Student: The target is a response regulatory domain-containing protein, or possibly one domain of it: MTPPLDLPHEKKTILHICQREMLRPLRDQILKLSGFEVQSTCSADEALSMFWASQFDLVLIDVEGQTAVHDAERLCSEIKTAQHEQLVAYVCNWRVAIHTDCPDEILRTEFDPEAFVGGVRKTLEVH

The starting design is a 72-residue minibinder: SEERERIKRRFKELIKAVLKLLPEASDALKEIIREVYSEMEKIFDGGKADEDFYDYYLEVYENLILLIKLQQ

Computed backbone of the complex, before any changes:
Amino acid sequence: MTPPLDLPHEKKTILHICQREMLRPLRDQILKLSGFEVQSTCSADEALSMFWASQFDLVLIDVEGQTAVHDAERLCSEIKTAQHEQLVAYVCNWRVAIHTDCPDEILRTEFDPEAFVGGVRKTLEVH
Amino acid sequence: SEERERIKRRFKELIKAVLKLLPEASDALKEIIREVYSEMEKIFDGGKADEDFYDYYLEVYENLILLIKLQQ
């Protein structure tokens, strides 16, 4: 009888949607260096294509100001309709008003990338 | 404007520090950081920063600081 192996903690995979060209690759790299696998895009349509093509532990949507809420809610709704168990989180500052229950978590950050990483990690740990 | 020039100078110094760490990082990360610097330089030289630009710049700046920390 072979003793069970100590399994390494499997890397969680993240689909990251971020429209800010400079911020997206930085956040992606920070998440990768923090132990996550990351695929990212700036486009909701491409995000849906990637969602259909692969499996992700978290769909992470950067909500870049109040004007971005509608598009984020539409993307979240499409994903949840297709797979209601899919973990979805928004990232936004405190001034963005969100009045729906679509995402599983809303990670509120203010210029603090450690809070960003910590929020992502906690979301994946508690769900 | 004087605050803008101070911020630009500090951003250049940060990029130099991050690039010094790049021999220890992947080629992909190096290219990402060079592209970020190039885009920020265009914005600073173009003079088209709106009032939200400084918040975006500060967020980019803090992400670069964390990248340095994680490489160490």
């Amino acid at each position: 009888m072979t003793p069970p192996l100590d399994l390494p903690h499997e890397k969680k995979t993240i689909l990251h949607i971020c429209q800010r060209e400079m911020l997206r690759p930085l956040r992606d790299q920070i998440l990768k260096l923090s132990g996550f696998e990351v695929q990212s895009t700036c486009s909701a349509d491409e995000a849906l294509s990637m969602f259909w093509a692969s499996q992700f532990d978290l769909v992470l949507i950067d909500v870049e100001g109040q004007t971005a809420v509608h598009d984020a809610e539409r993307l979240c709704s499409e994903i949840k309709t297709a797979q209601h168990e899919q973990l979805v989180a928004y990232v936004c500052n405190w001034r963005v008003a969100i009045h729906t229950d679509c995402p599983d978590e809303i990670l509120r950050t203010e210029f603090d990338p450690e809070a960003f990483v910590g929020g992502v990690r906690k979301t994946l740990e508690v769900h | 404007s004087e605050e803008r020039e101070r911020i630009k100078r500090r951003f250049k110094e940060l990029i130099k520090a991050v690039l010094k760490l790049l021999p220890e990082a992947s080629d992909a990360l190096k290219e990402i950081i060079r592209e970020v610097y190039s885009e920020m330089e265009k914005i600073f030289d173009g003079g088209k920063a709106d009032e939200d630009f400084y918040d975006y710049y500060l967020e980019v700046y803090e992400n670069l600081i964390l990248l340095i920390k994680l490489q160490q």

Where do they meet?

Tutor: The target offers helical residues L23, L26, R27, Q29, I30, L33, P113 and E114, plus loop residues R20, E21, M22, R95, T109 and F111. The binder faces them with helices 2 and 3. All structures and binding effects here are model predictions, and experiments might show something different.

Student: Round 1 makes the binder mutations D52E and N63S. What happens?

Tutor: D52 has no lasting contact, while N63 lies against target L23, L26, I30 and P113. The pair is predicted to strengthen binding greatly and becomes the working design. S63 keeps only L26, E52 grazes target R20, and binder E51 and D55 reach target R95. A smaller residue at 63 may let the helix settle better, though neither mutation is tested alone.

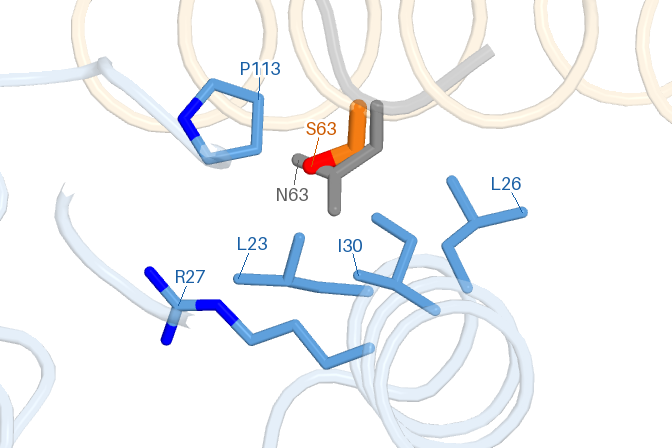
N63S near target L23, L26, I30 and P113, with the old side chain gray, the new one orange and target residues blue. Only one of the repeated predictions is pictured each time, with dashes for its possible hydrogen bonds; only those that persist from model to model count as bonds in the text.

Student: From there, what about Y57V with L70Y?

Tutor: Y57 brushes target M22, and L70 rests on target I30 and L33. The predicted effect is neutral, so the working design stays. V57 loses its contact, while Y70 keeps both partners and hydrogen-bonds to target S34. Position 70 seems to have room for a ring.

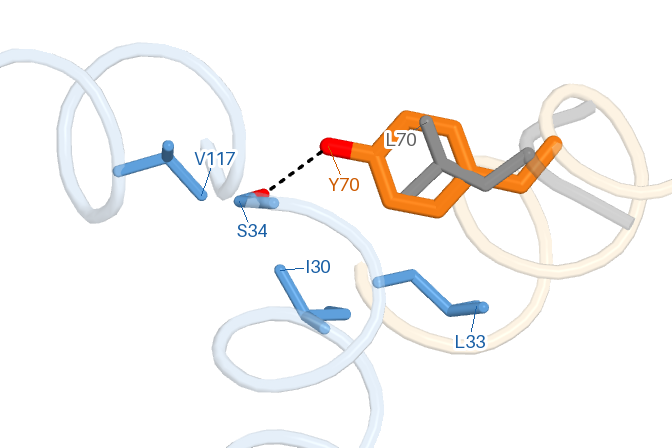
L70Y with target I30, L33, S34 and V117.

Student: And L70E?

Tutor: This replaces the same leucine on target I30 and L33. It is predicted to be strongly deleterious and is dropped. E70 holds only L33, probably because a charged group suits this greasy patch less than leucine or tyrosine does.

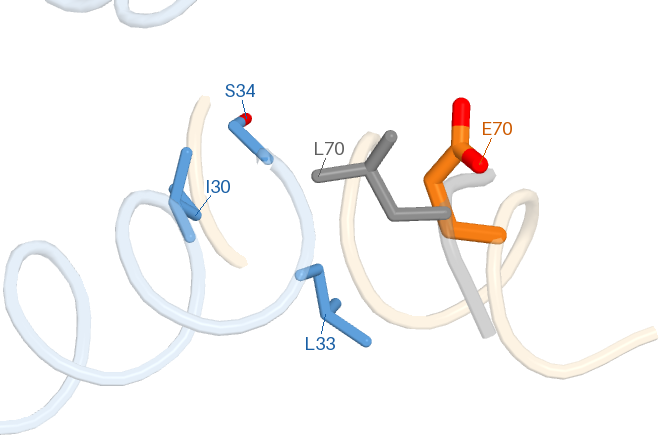
L70E with target I30, L33 and S34.

Student: Round 4 combines S63I and L64F.

Tutor: Both original residues touch target L26. Binding is predicted to weaken sharply, and the pair is discarded. No reliable bound arrangement emerges, so the new contacts are unknown. Two larger side chains might crowd L26, but that is a guess.

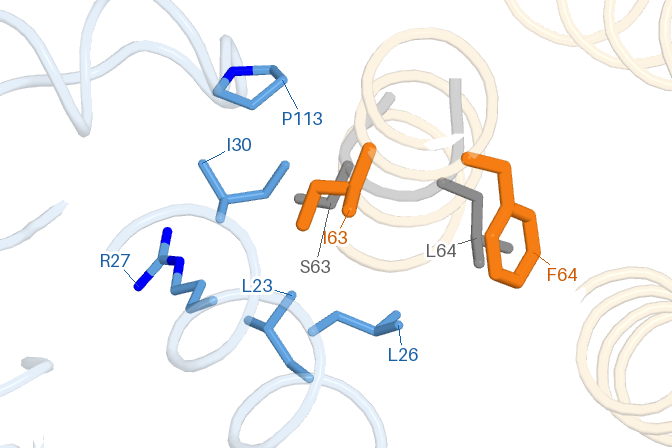
S63I and L64F with target L23, L26, R27, I30 and P113.

Student: How does L67M fare?

Tutor: L67 sits against target L26, Q29 and I30. The predicted effect is negative, so leucine stays. Methionine keeps Q29 and I30 but loses L26, suggesting that leucine's branched shape fits better.

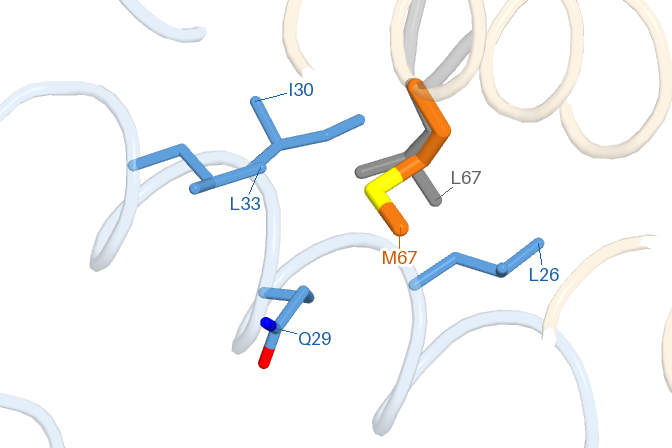
L67M with target L26, Q29, I30 and L33.

Student: What about E39L with E59F?

Tutor: E39 touches target M22. E59 lies on target L23 and F111, forms a salt bridge with R27, and hydrogen-bonds to T109 and the F111 backbone. The pair is predicted to be highly deleterious and is set aside. L39 only skims M22. F59 meets target L23, L26, F111 and P113, but the polar bonds vanish, as do the binder's contacts with target R95. Added hydrophobic contact apparently cannot replace them.

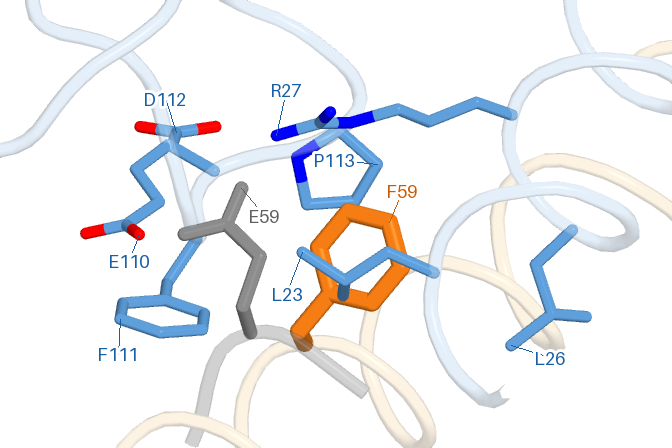
E59F with target L23, L26, R27, F111 and P113.

Student: Round 7 moves to helix 1 with R10P.

Tutor: R10 only grazes target F111. The predicted effect is strongly negative, so arginine stays. P10 has no lasting target contact, and binder D55, L58 and V60 lose target R95, F111 and L23, respectively. Proline lacks the backbone NH that a helix uses for hydrogen bonding, so it may distort the binder.

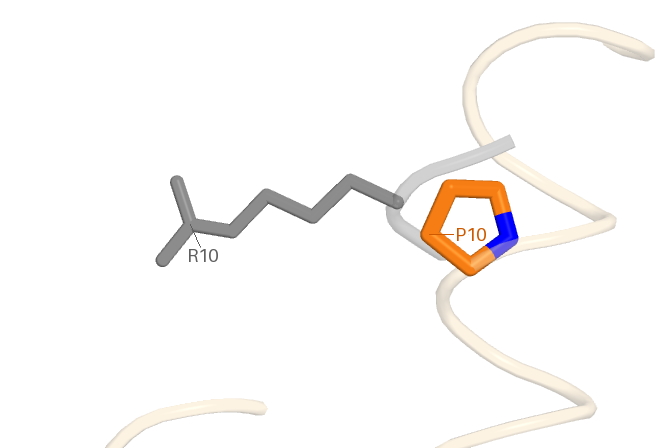
R10P, with the old binder overlaid on the new pose and no target residue near enough to draw.

Student: And E59R with V60F?

Tutor: E59 has its polar bonds, including the bridge to target R27, and V60 touches target L23 and L26. A large weakening of binding is predicted, and neither is kept. R59 pairs with target E64 but puts a positive charge near R27, while F60 adds target M22. Repulsion and crowding are both plausible.

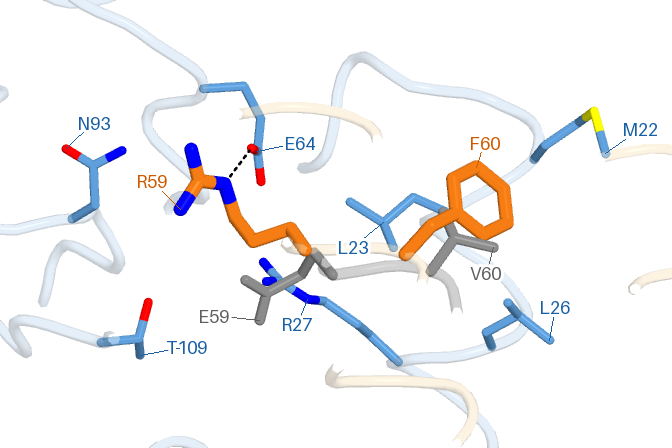
E59R and V60F with target M22, L23, L26, R27 and E64.

Student: What if E59R comes with E51D instead?

Tutor: E51 forms a salt bridge with target R95, as E59 does with R27. This pair is predicted to be deleterious, so both glutamates remain. The shorter D51 hardly reaches R95, and R59 again sits near R27 while bridging to target E64. That new bridge seems not to repay the lost ones.

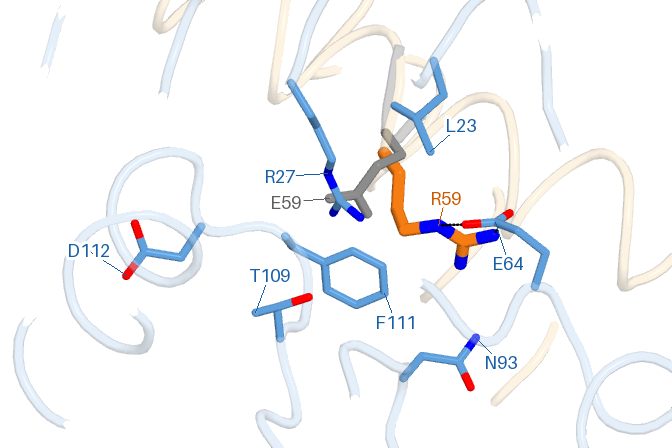
E59R with target L23, R27, E64, T109 and F111.

Student: Round 10 pairs R10Q with V60F.

Tutor: R10 brushes target F111, and V60 lies on target L23 and L26. The pair is predicted to weaken binding greatly and is dropped. Q10 has no lasting contact, F60 trades L26 for target M22, and binder Y56 loses its hydrogen bond to the M22 backbone. The ring may be too bulky, though both designs containing it carry another mutation.

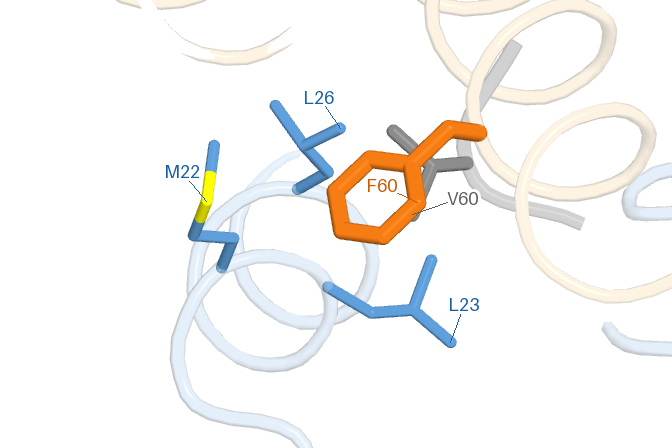
V60F with target M22, L23 and L26.

Student: How about Y57N and S63G?

Tutor: Y57 skims target M22, and S63 touches target L26. The predicted effect is large and negative, leaving the working design unchanged. N57 loses its contact, and G63 merely grazes target I30 and P113. Glycine removes the side chain and tends to loosen helices, so smaller is probably not always better at 63. N57 may contribute too.

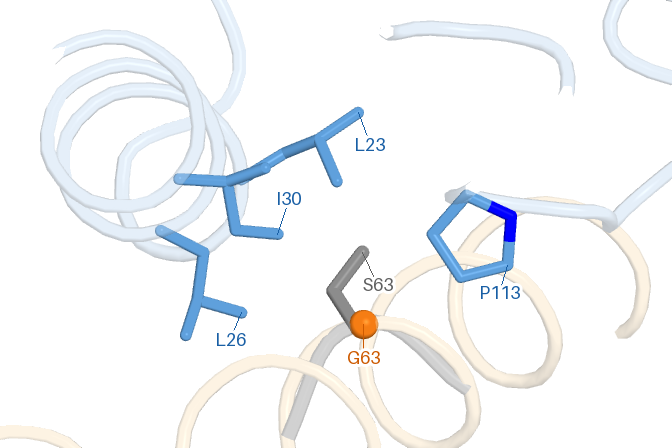
S63G with target L23, L26, I30 and P113.

Student: And Y56H with Q71N?

Tutor: Y56 rests on target R20 and hydrogen-bonds to the backbone of M22 and L23, while Q71 brushes target L33. Together the mutations are predicted to be very deleterious and are rejected. N71 still brushes L33, but H56 only grazes target M22 and E64. Histidine is likely too short to make tyrosine's backbone bonds.

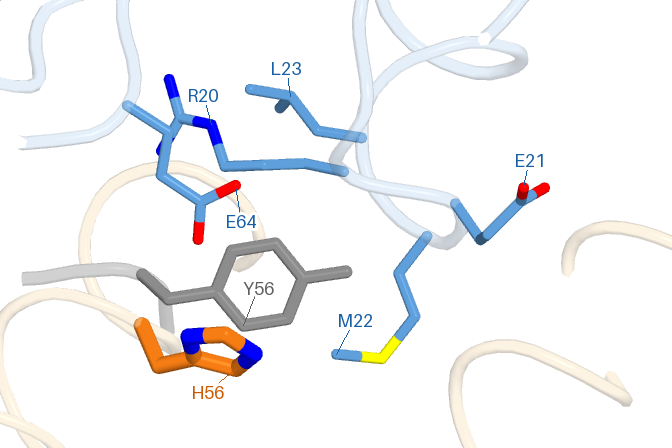
Y56H with target R20, E21, M22, L23 and E64.

Student: Round 13 has E35Q and L67F.

Tutor: E35 lightly touches target M22, and L67 meets target L26, Q29 and I30. Predicted binding weakens greatly, so neither carries forward. Q35 loses its contact, while F67 keeps all three partners and adds target L33. The contacts do not explain this result, although shape may matter at 67, as methionine suggests.

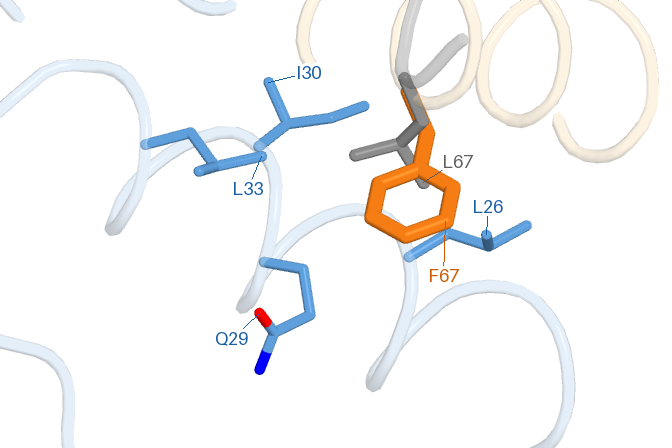
L67F with target L26, Q29, I30 and L33.

Student: What does E62Y do?

Tutor: E62 lies against target P113. The mutation is predicted to be beneficial and joins the working design. Y62 stays on P113, and aromatic rings often stack well against proline, which may explain the gain. Binder E59 also acquires a salt bridge with target R20, and binder I32 and E35 settle on target L26 and M22.

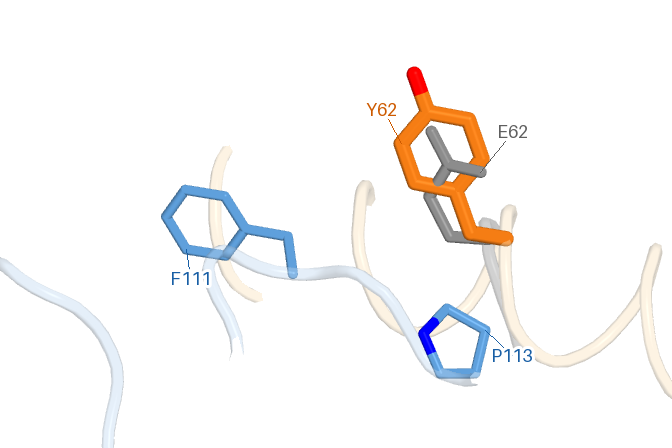
E62Y with target F111 and P113.

Student: On that design, what about E59Q?

Tutor: E59 now bridges to target R20 and R27 and touches L23 and F111. The predicted effect is strongly negative, so glutamate stays. Q59 keeps L23 and F111 and hydrogen-bonds to R27, but both salt bridges disappear. With the size nearly unchanged, this points to the negative charge, consistent with the phenylalanine and arginine variants.

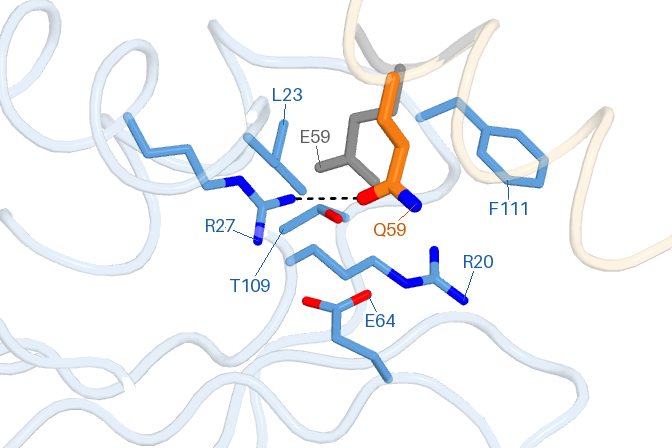
E59Q with target R20, L23, R27 and F111.

Student: And E35R?

Tutor: E35 rests on target M22. The reversal is predicted to be neutral and is not adopted. R35 touches M22 too, suggesting that the side chain's carbon stem matters more than its charge.

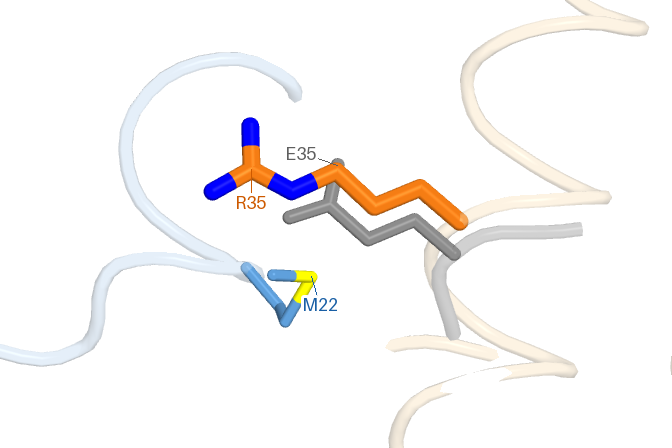
E35R with target M22.

Student: Round 17 combines Y57W and L58R.

Tutor: Y57 grazes target M22, and L58 grazes target F111. Predicted binding is about the same, so the working design stands. W57 makes fuller contact with M22 and R58 still skims F111, while binder V60 loses target M22 and L23. Gains and losses may cancel.

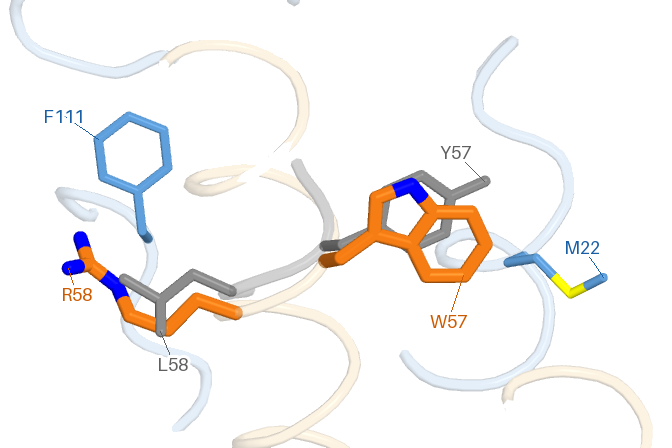
Y57W and L58R with target M22 and F111.

Student: Which design is best overall?

Tutor: The one carrying D52E, N63S and E62Y, which has a confidently modelled interface and is predicted to bind far more strongly than the start: SEERERIKRRFKELIKAVLKLLPEASDALKEIIREVYSEMEKIFDGGKADEEFYDYYLEVYYSLILLIKLQQ

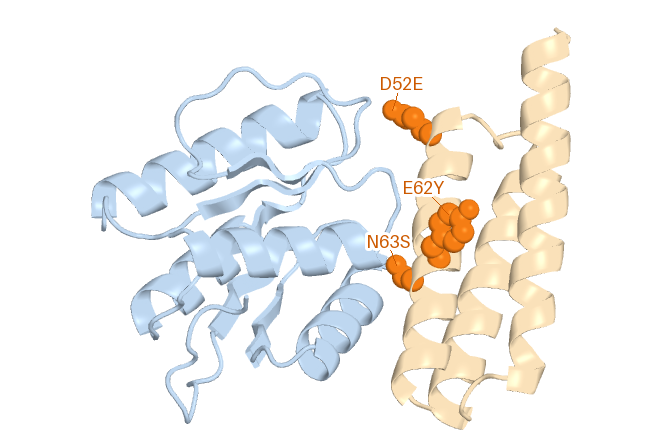
The final complex, with the target pale blue, the binder pale orange and side chains that differ from the start as orange spheres.

Student: So what does this target want from a binder?

Tutor: The predictions favor a helix 3 that combines acidic anchors with well-fitted hydrophobic residues. The clearest anchor is glutamate at binder position 59, between target R20 and R27. Binder E51 and D55 pair with target R95, and binder Y56 bonds to the target backbone at M22, though these are not tested individually.

On the hydrophobic side, they favor tyrosine at binder position 62 against target P113, leucine at 67 against target L26, Q29 and I30, and leucine or tyrosine at 70 against target I30 and L33. Serine at 63 and valine at 60 look suitable, judging from paired mutations. Positions 35, 57 and 58 appear more tolerant.

The predictions argue against removing or reversing the charge at 59, glutamate at 70, proline within helix 1 and, less certainly, glycine at 63 or added bulk at 60, 63, 64 and 67.